Our target is a YwqK family antitoxin from a Flavobacteriales bacterium, and our binder is a 63-residue miniprotein. Every structure and every effect on binding here comes from a computer model, with nothing measured.

The target sequence: MKVIILSIALFTAVSLSAQDATGTKYNADGSVHSTCVIEGDHVWVTEYYSDGSVKEKGSYYRTLPDGPWERYDASGDLVVRGYFRQGRRDGRWQFFKTTDGGQMELYYETGVMVSGERYNAGGEVVEKR

The starting design: MTEEELDRDFFGFPLSAEFVEAFVDALYANVSPERREEIKRRLRAYAERQQAKLREDFRRALQ

The binder lays three helices and a loop against a surface built mostly of strands. After the first helix, its loop residues F10, F13 and P14 cover target side chains including V79, W69 and W93. From the second helix, F19 and F23 flank the target's Y60. The third helix sets L54 and F58 against the target's F95, while binder Q50 and D57 hydrogen bond to target R89 and Y108, respectively.

## Variant 1: A26G

With A26G, computed binding is essentially unchanged. Neither alanine nor glycine holds a steady target contact from this spot in the second helix, though binder A22 now reaches target K25. The starting design remains our working design.

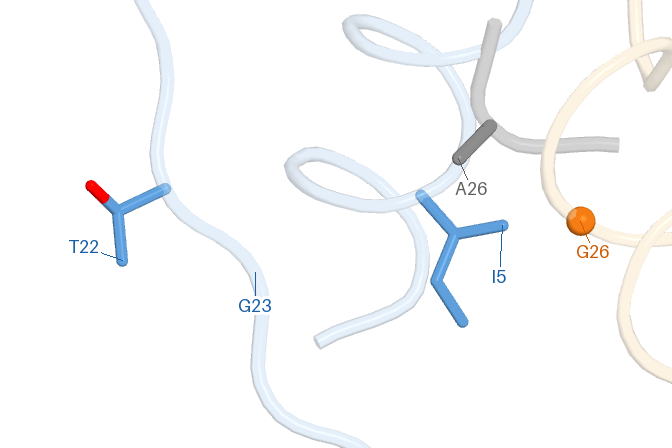
A26G near target I5, T22 and G23, with the old side chain gray, the new one orange and target residues blue. Each close-up shows one of several predicted models, with close polar atoms joined by dashes; the description keeps to bonds found in a majority of the models.

## Variant 2: Q50K

Q50K is predicted to destabilize the complex. The glutamine, in the third helix, hydrogen bonds to target R89; with lysine, the model finds no reliable pose. Lysine's side chain cannot accept a hydrogen bond, and its positive charge probably repels the arginine.

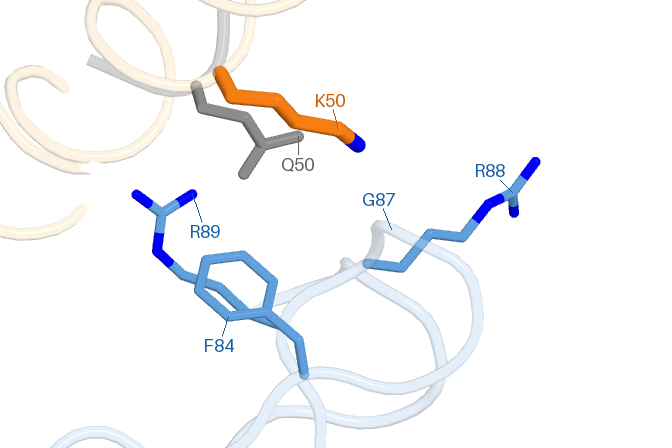
Q50K with target F84, G87, R88 and R89.

## Variant 3: Y28F/D57R/F58L

Y28F/D57R/F58L ranks far lower. Binder Y28, in the second helix, rests on target T63. In the third, D57 bonds to target Y108 and F58 packs against target F95 and M104. No convincing pose survives. The charge reversal is a suspect, but three simultaneous changes prevent assigning blame.

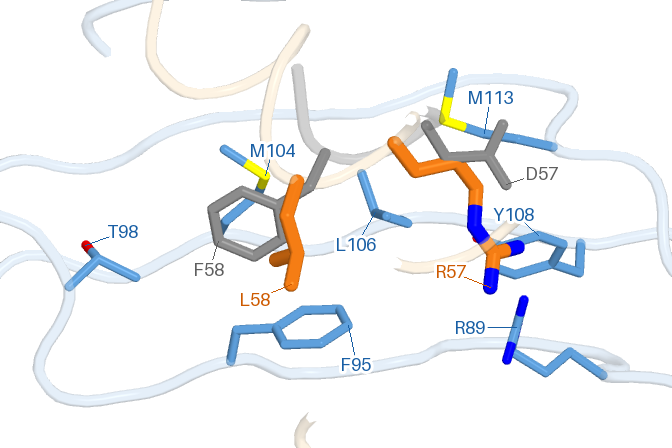
D57R and F58L overlaid on the earlier pose, near target R89, F95 and Y108.

## Variant 4: E18D/L54W/D57Y

E18D/L54W/D57Y is much less likely to bind, by the model. The binder's E18, which forms a salt bridge with target K25, is shortened, and two large rings enter the third helix, facing target R89, F95 and Y108. Crowding is plausible, though the pose is too uncertain to tell.

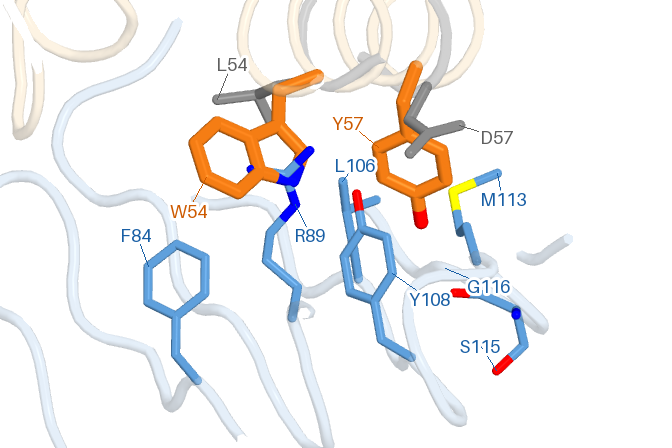
L54W and D57Y overlaid on the earlier pose, near target R89, L106 and Y108.

## Variant 5: F10L

F10L ranks about level with the working design. The loop phenylalanine packs against target V79, V80 and F95, whereas leucine only grazes R71 and F95. That lost packing has no evident cost, and we keep phenylalanine.

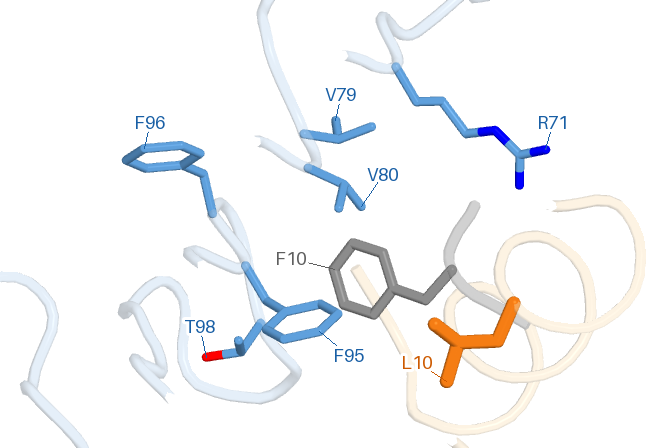
F10L with target R71, V79, V80 and F95.

## Variant 6: D9E/E21D/L27F

Computed binding goes up with D9E/E21D/L27F. In the second helix, F27 packs against target I38 and V43, which leucine merely brushed, and D21 comes lightly against target K25. In the first, E9 gains a backbone hydrogen bond to target R71, and binder L15 adds one to target E56. A larger ring suits that nonpolar pair, but the credit belongs to the set. This becomes the working design.

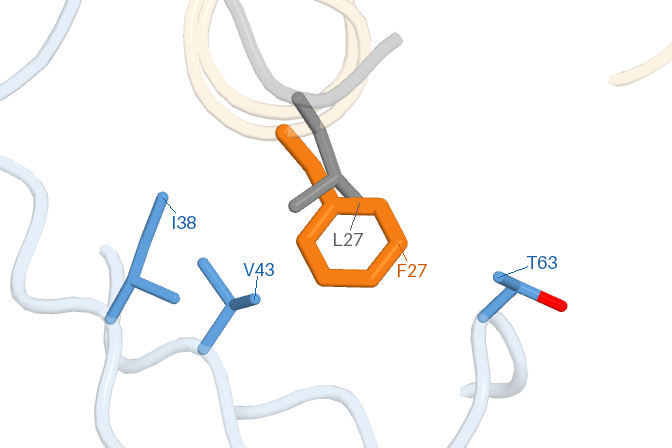
L27F with target I38, V43 and T63.

## Variant 7: D57F

D57F alone is predicted to destabilize the complex severely. The aspartate now makes a salt bridge with target R89 as well as its hydrogen bond to Y108. Phenylalanine can make neither, and no dependable pose remains. Losing this carboxylate could also explain the earlier variants carrying arginine or tyrosine here.

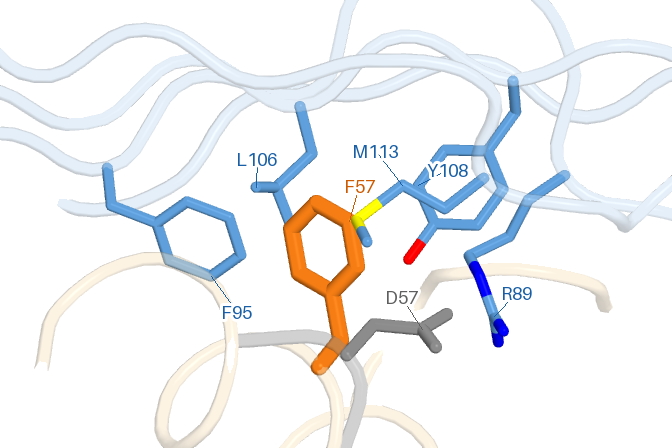
D57F overlaid on the earlier pose, near target R89, Y108 and M113.

## Variant 8: A26W

A26W ranks lower. Binder A26 now lies against target C36, and tryptophan reaches no additional partner, while the neighboring binder D25 loses its salt bridge to target K25. The bulk may disturb how the second helix sits.

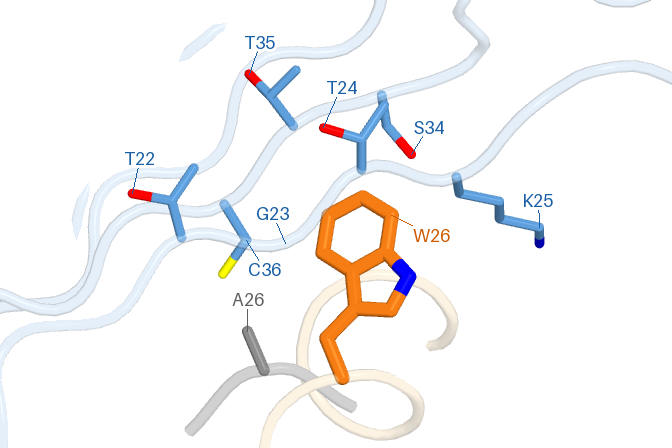
A26W with target K25, S34 and C36.

## Variant 9: F23Y/A26F/L54I

With F23Y/A26F/L54I, computed binding drops sharply, and the model cannot place the binder reliably. The changes add a hydroxyl where F23 meets target V43, Y60 and T63, put a ring by target C36, and move a side-chain branch beside target F95. Any of these could spoil a close fit.

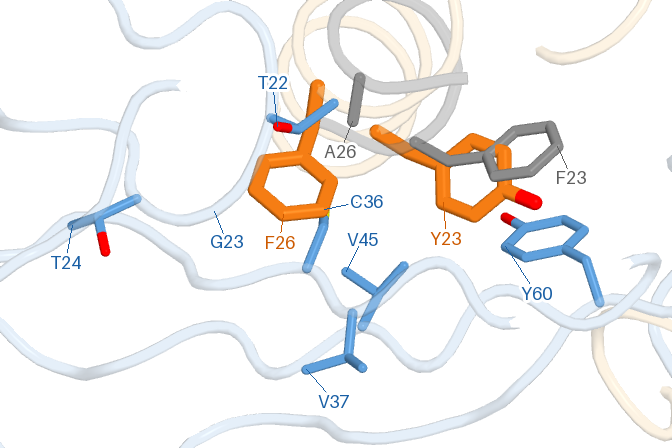
A26F and F23Y overlaid on the earlier pose, near target C36, V45 and Y60.

## Variant 10: A29K

A29K makes the design less likely to bind, by the model. This loop position follows the second helix, and neither residue touches the target consistently, so the contacts offer no explanation.

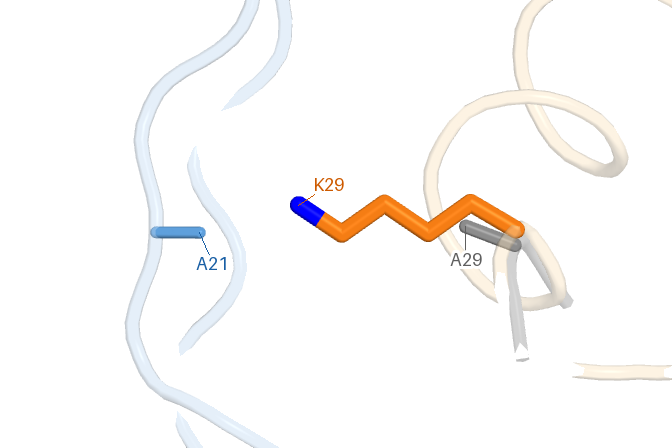
A29K near target A21.

## Variant 11: L15K/K53R/L62P

L15K/K53R/L62P is predicted to destabilize the complex. The loop's L15 packs against target Y60, P65 and W69; lysine leaves them for E56 and brings positive charge near R71. In the third helix, R53 loses the lysine's faint contacts and P62 gives up target M104. Reduced nonpolar packing may outweigh a new salt bridge from binder E9 to target R71.

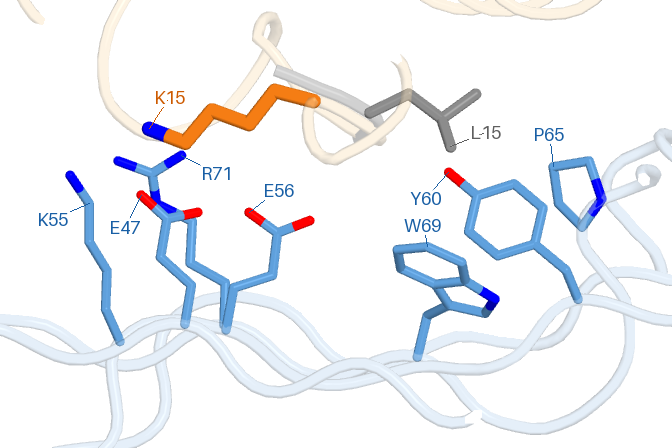
L15K with target E56, Y60, W69 and R71.

## Variant 12: F19W

Computed binding goes down with F19W. From the second helix, phenylalanine nestles among target V45, E56, K57, G58, Y60 and W69. Tryptophan keeps only V45 and turns toward S34 and C36, suggesting that the double ring is too large for the pocket.

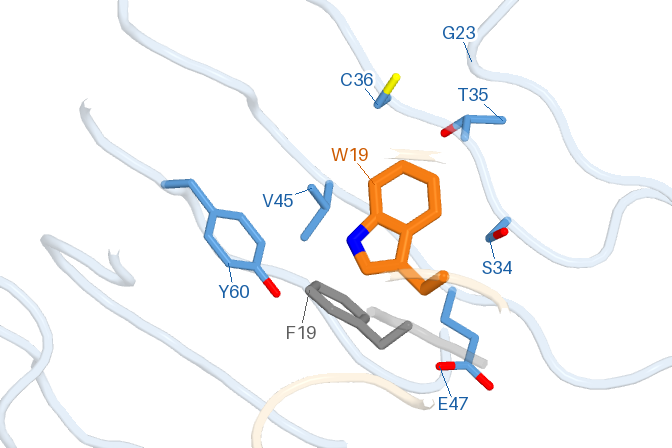
F19W with target S34, C36, V45 and Y60.

## Variant 13: P14V/L54N/A61L

P14V/L54N/A61L ranks far lower. The loop's P14 rests on target F84 and W93, while in the third helix L54 covers target R89, W93 and F95, and A61 meets target M104. The variant has no trustworthy pose. A looser loop, a polar group against aromatic rings, or extra bulk could each contribute.

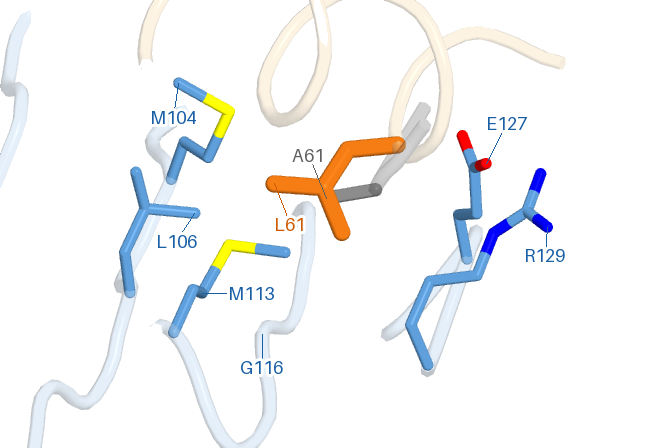
A61L with target M104, L106 and R129.

## Variant 14: R8L/L15R/D21W

R8L/L15R/D21W is less likely to bind, by the model, and its pose shifts. L8, in the first helix, loses a backbone hydrogen bond to target R71, and W21 finds no steady partner. R15 abandons the leucine's packing and approaches target K55 and R71. As with lysine, positive charge seems ill suited here, although neither change is tested alone.

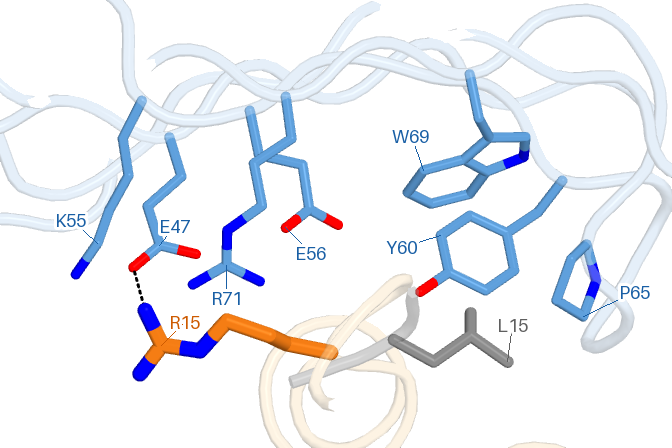
L15R with target K55, E56, W69 and R71.

## Variant 15: F58L

F58L is predicted to stabilize the complex greatly. Leucine keeps target F95 and trades M104 for L106. Binder F10 moves onto target M104, binder E9 hydrogen bonds to target T99, and the backbone bond to target R71 passes from binder R8 and E9 to F11. The smaller side chain may make room for the loop to settle.

This becomes the working design. The same change appeared in Y28F/D57R/F58L, which points toward its companions there, though the surrounding sequence also differs.

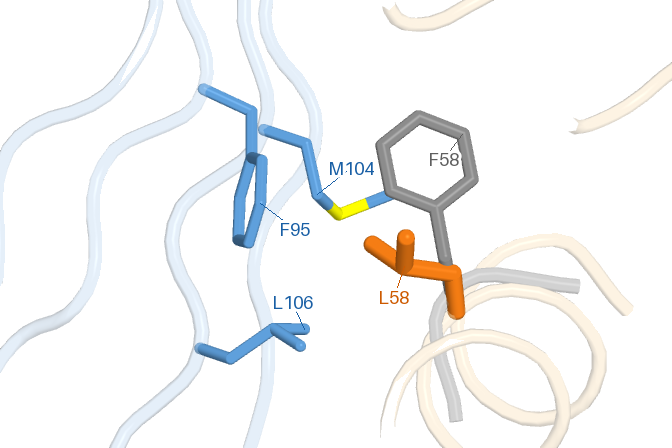
F58L with target F95, M104 and L106.

## Variant 16: V20I

V20I sends computed binding steeply down. Both residues only skim target Y60 from the second helix. Elsewhere, binder F11, P14 and F23 lose packing against target T98, R71 and V45, respectively. The local contacts do not explain so large an effect from one added carbon.

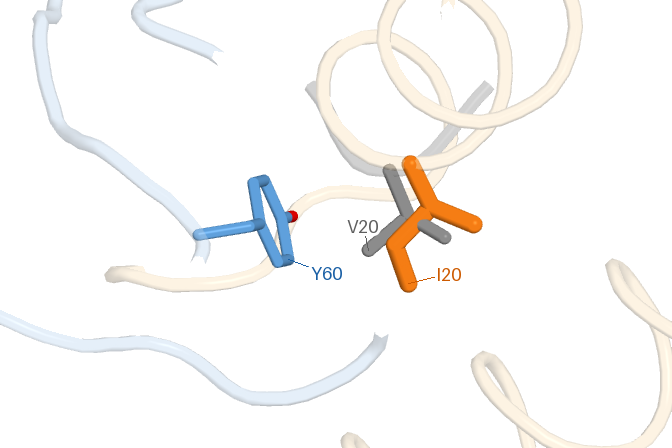
V20I beside target Y60.

## Variant 17: E18Y/L54V/R60Q

E18Y/L54V/R60Q ranks much lower and yields no credible pose. Binder E18 has only slight contact with target H33 and E47, whereas L54 packs against target R89 and F95, and R60 against target M113. Shortening those two third-helix side chains may leave gaps, but the tyrosine could matter too.

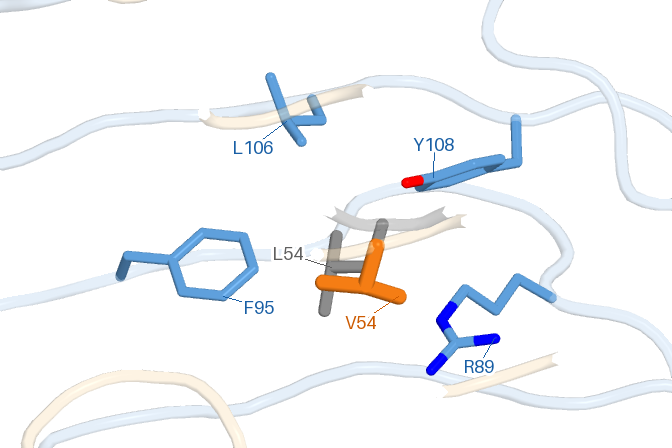
L54V with target R89, F95, L106 and Y108.

## Variant 18: A26G

Applied to the current working design, A26G ranks higher. Alanine packs against target C36, while glycine only brushes C36 and I38, and no new packing accounts for the gain. Perhaps removing the methyl relieves a tight approach. That would fit the poorer results with large rings, and the neutral result when this position had no steady contact. We keep it.

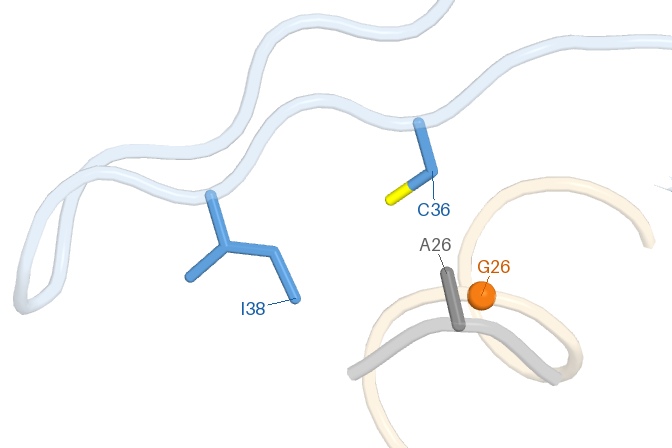
A26G with target C36 and I38.

## What this target wants

The best design overall carries D9E/E21D/A26G/L27F/F58L. It ranks far above the start, and the model is confident in its interface.

Its sequence: MTEEELDREFFGFPLSAEFVDAFVDGFYANVSPERREEIKRRLRAYAERQQAKLREDLRRALQ

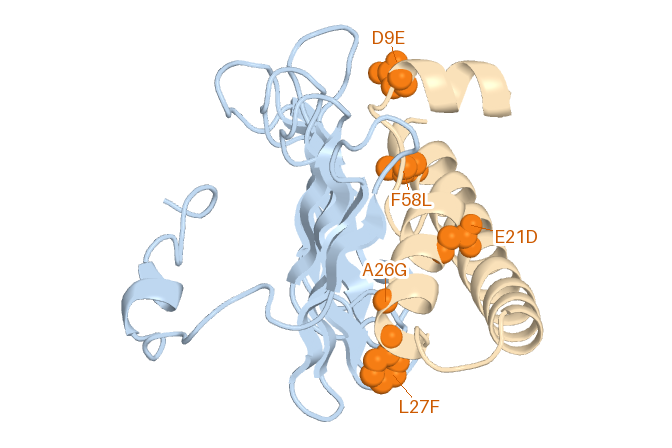
The final complex, with the target pale blue, the binder pale orange and side chains that differ from the start as orange spheres.

The predictions favor nonpolar side chains of well-matched size. In the binder's loop, F10 and F11 cover the region around target F95 and F96, P14 meets target W93, and L15 meets target W69. The second helix presents phenylalanines at 19 and 23 around target Y60, and at 27 against target I38 and V43, with glycine preferred at 26. The third presents leucines at 54 and 58 against target F95. The evidence for 14, 15, 23, 27 and 54 comes only from combined changes.

The model also favors glutamine at binder position 50 and aspartate at 57, both engaging target R89, with D57 bonding to target Y108 as well. Binder E9 and D25 add salt bridges to target K97 and K25, respectively.

The predictions argue against lysine at 50 or 29, replacing the carboxylate at 57, tryptophan at 19 or 26, isoleucine at 20 and, more tentatively, positive charge at 15. Twice, the favored change is to a smaller side chain, so on this surface the fit appears to matter more than added bulk.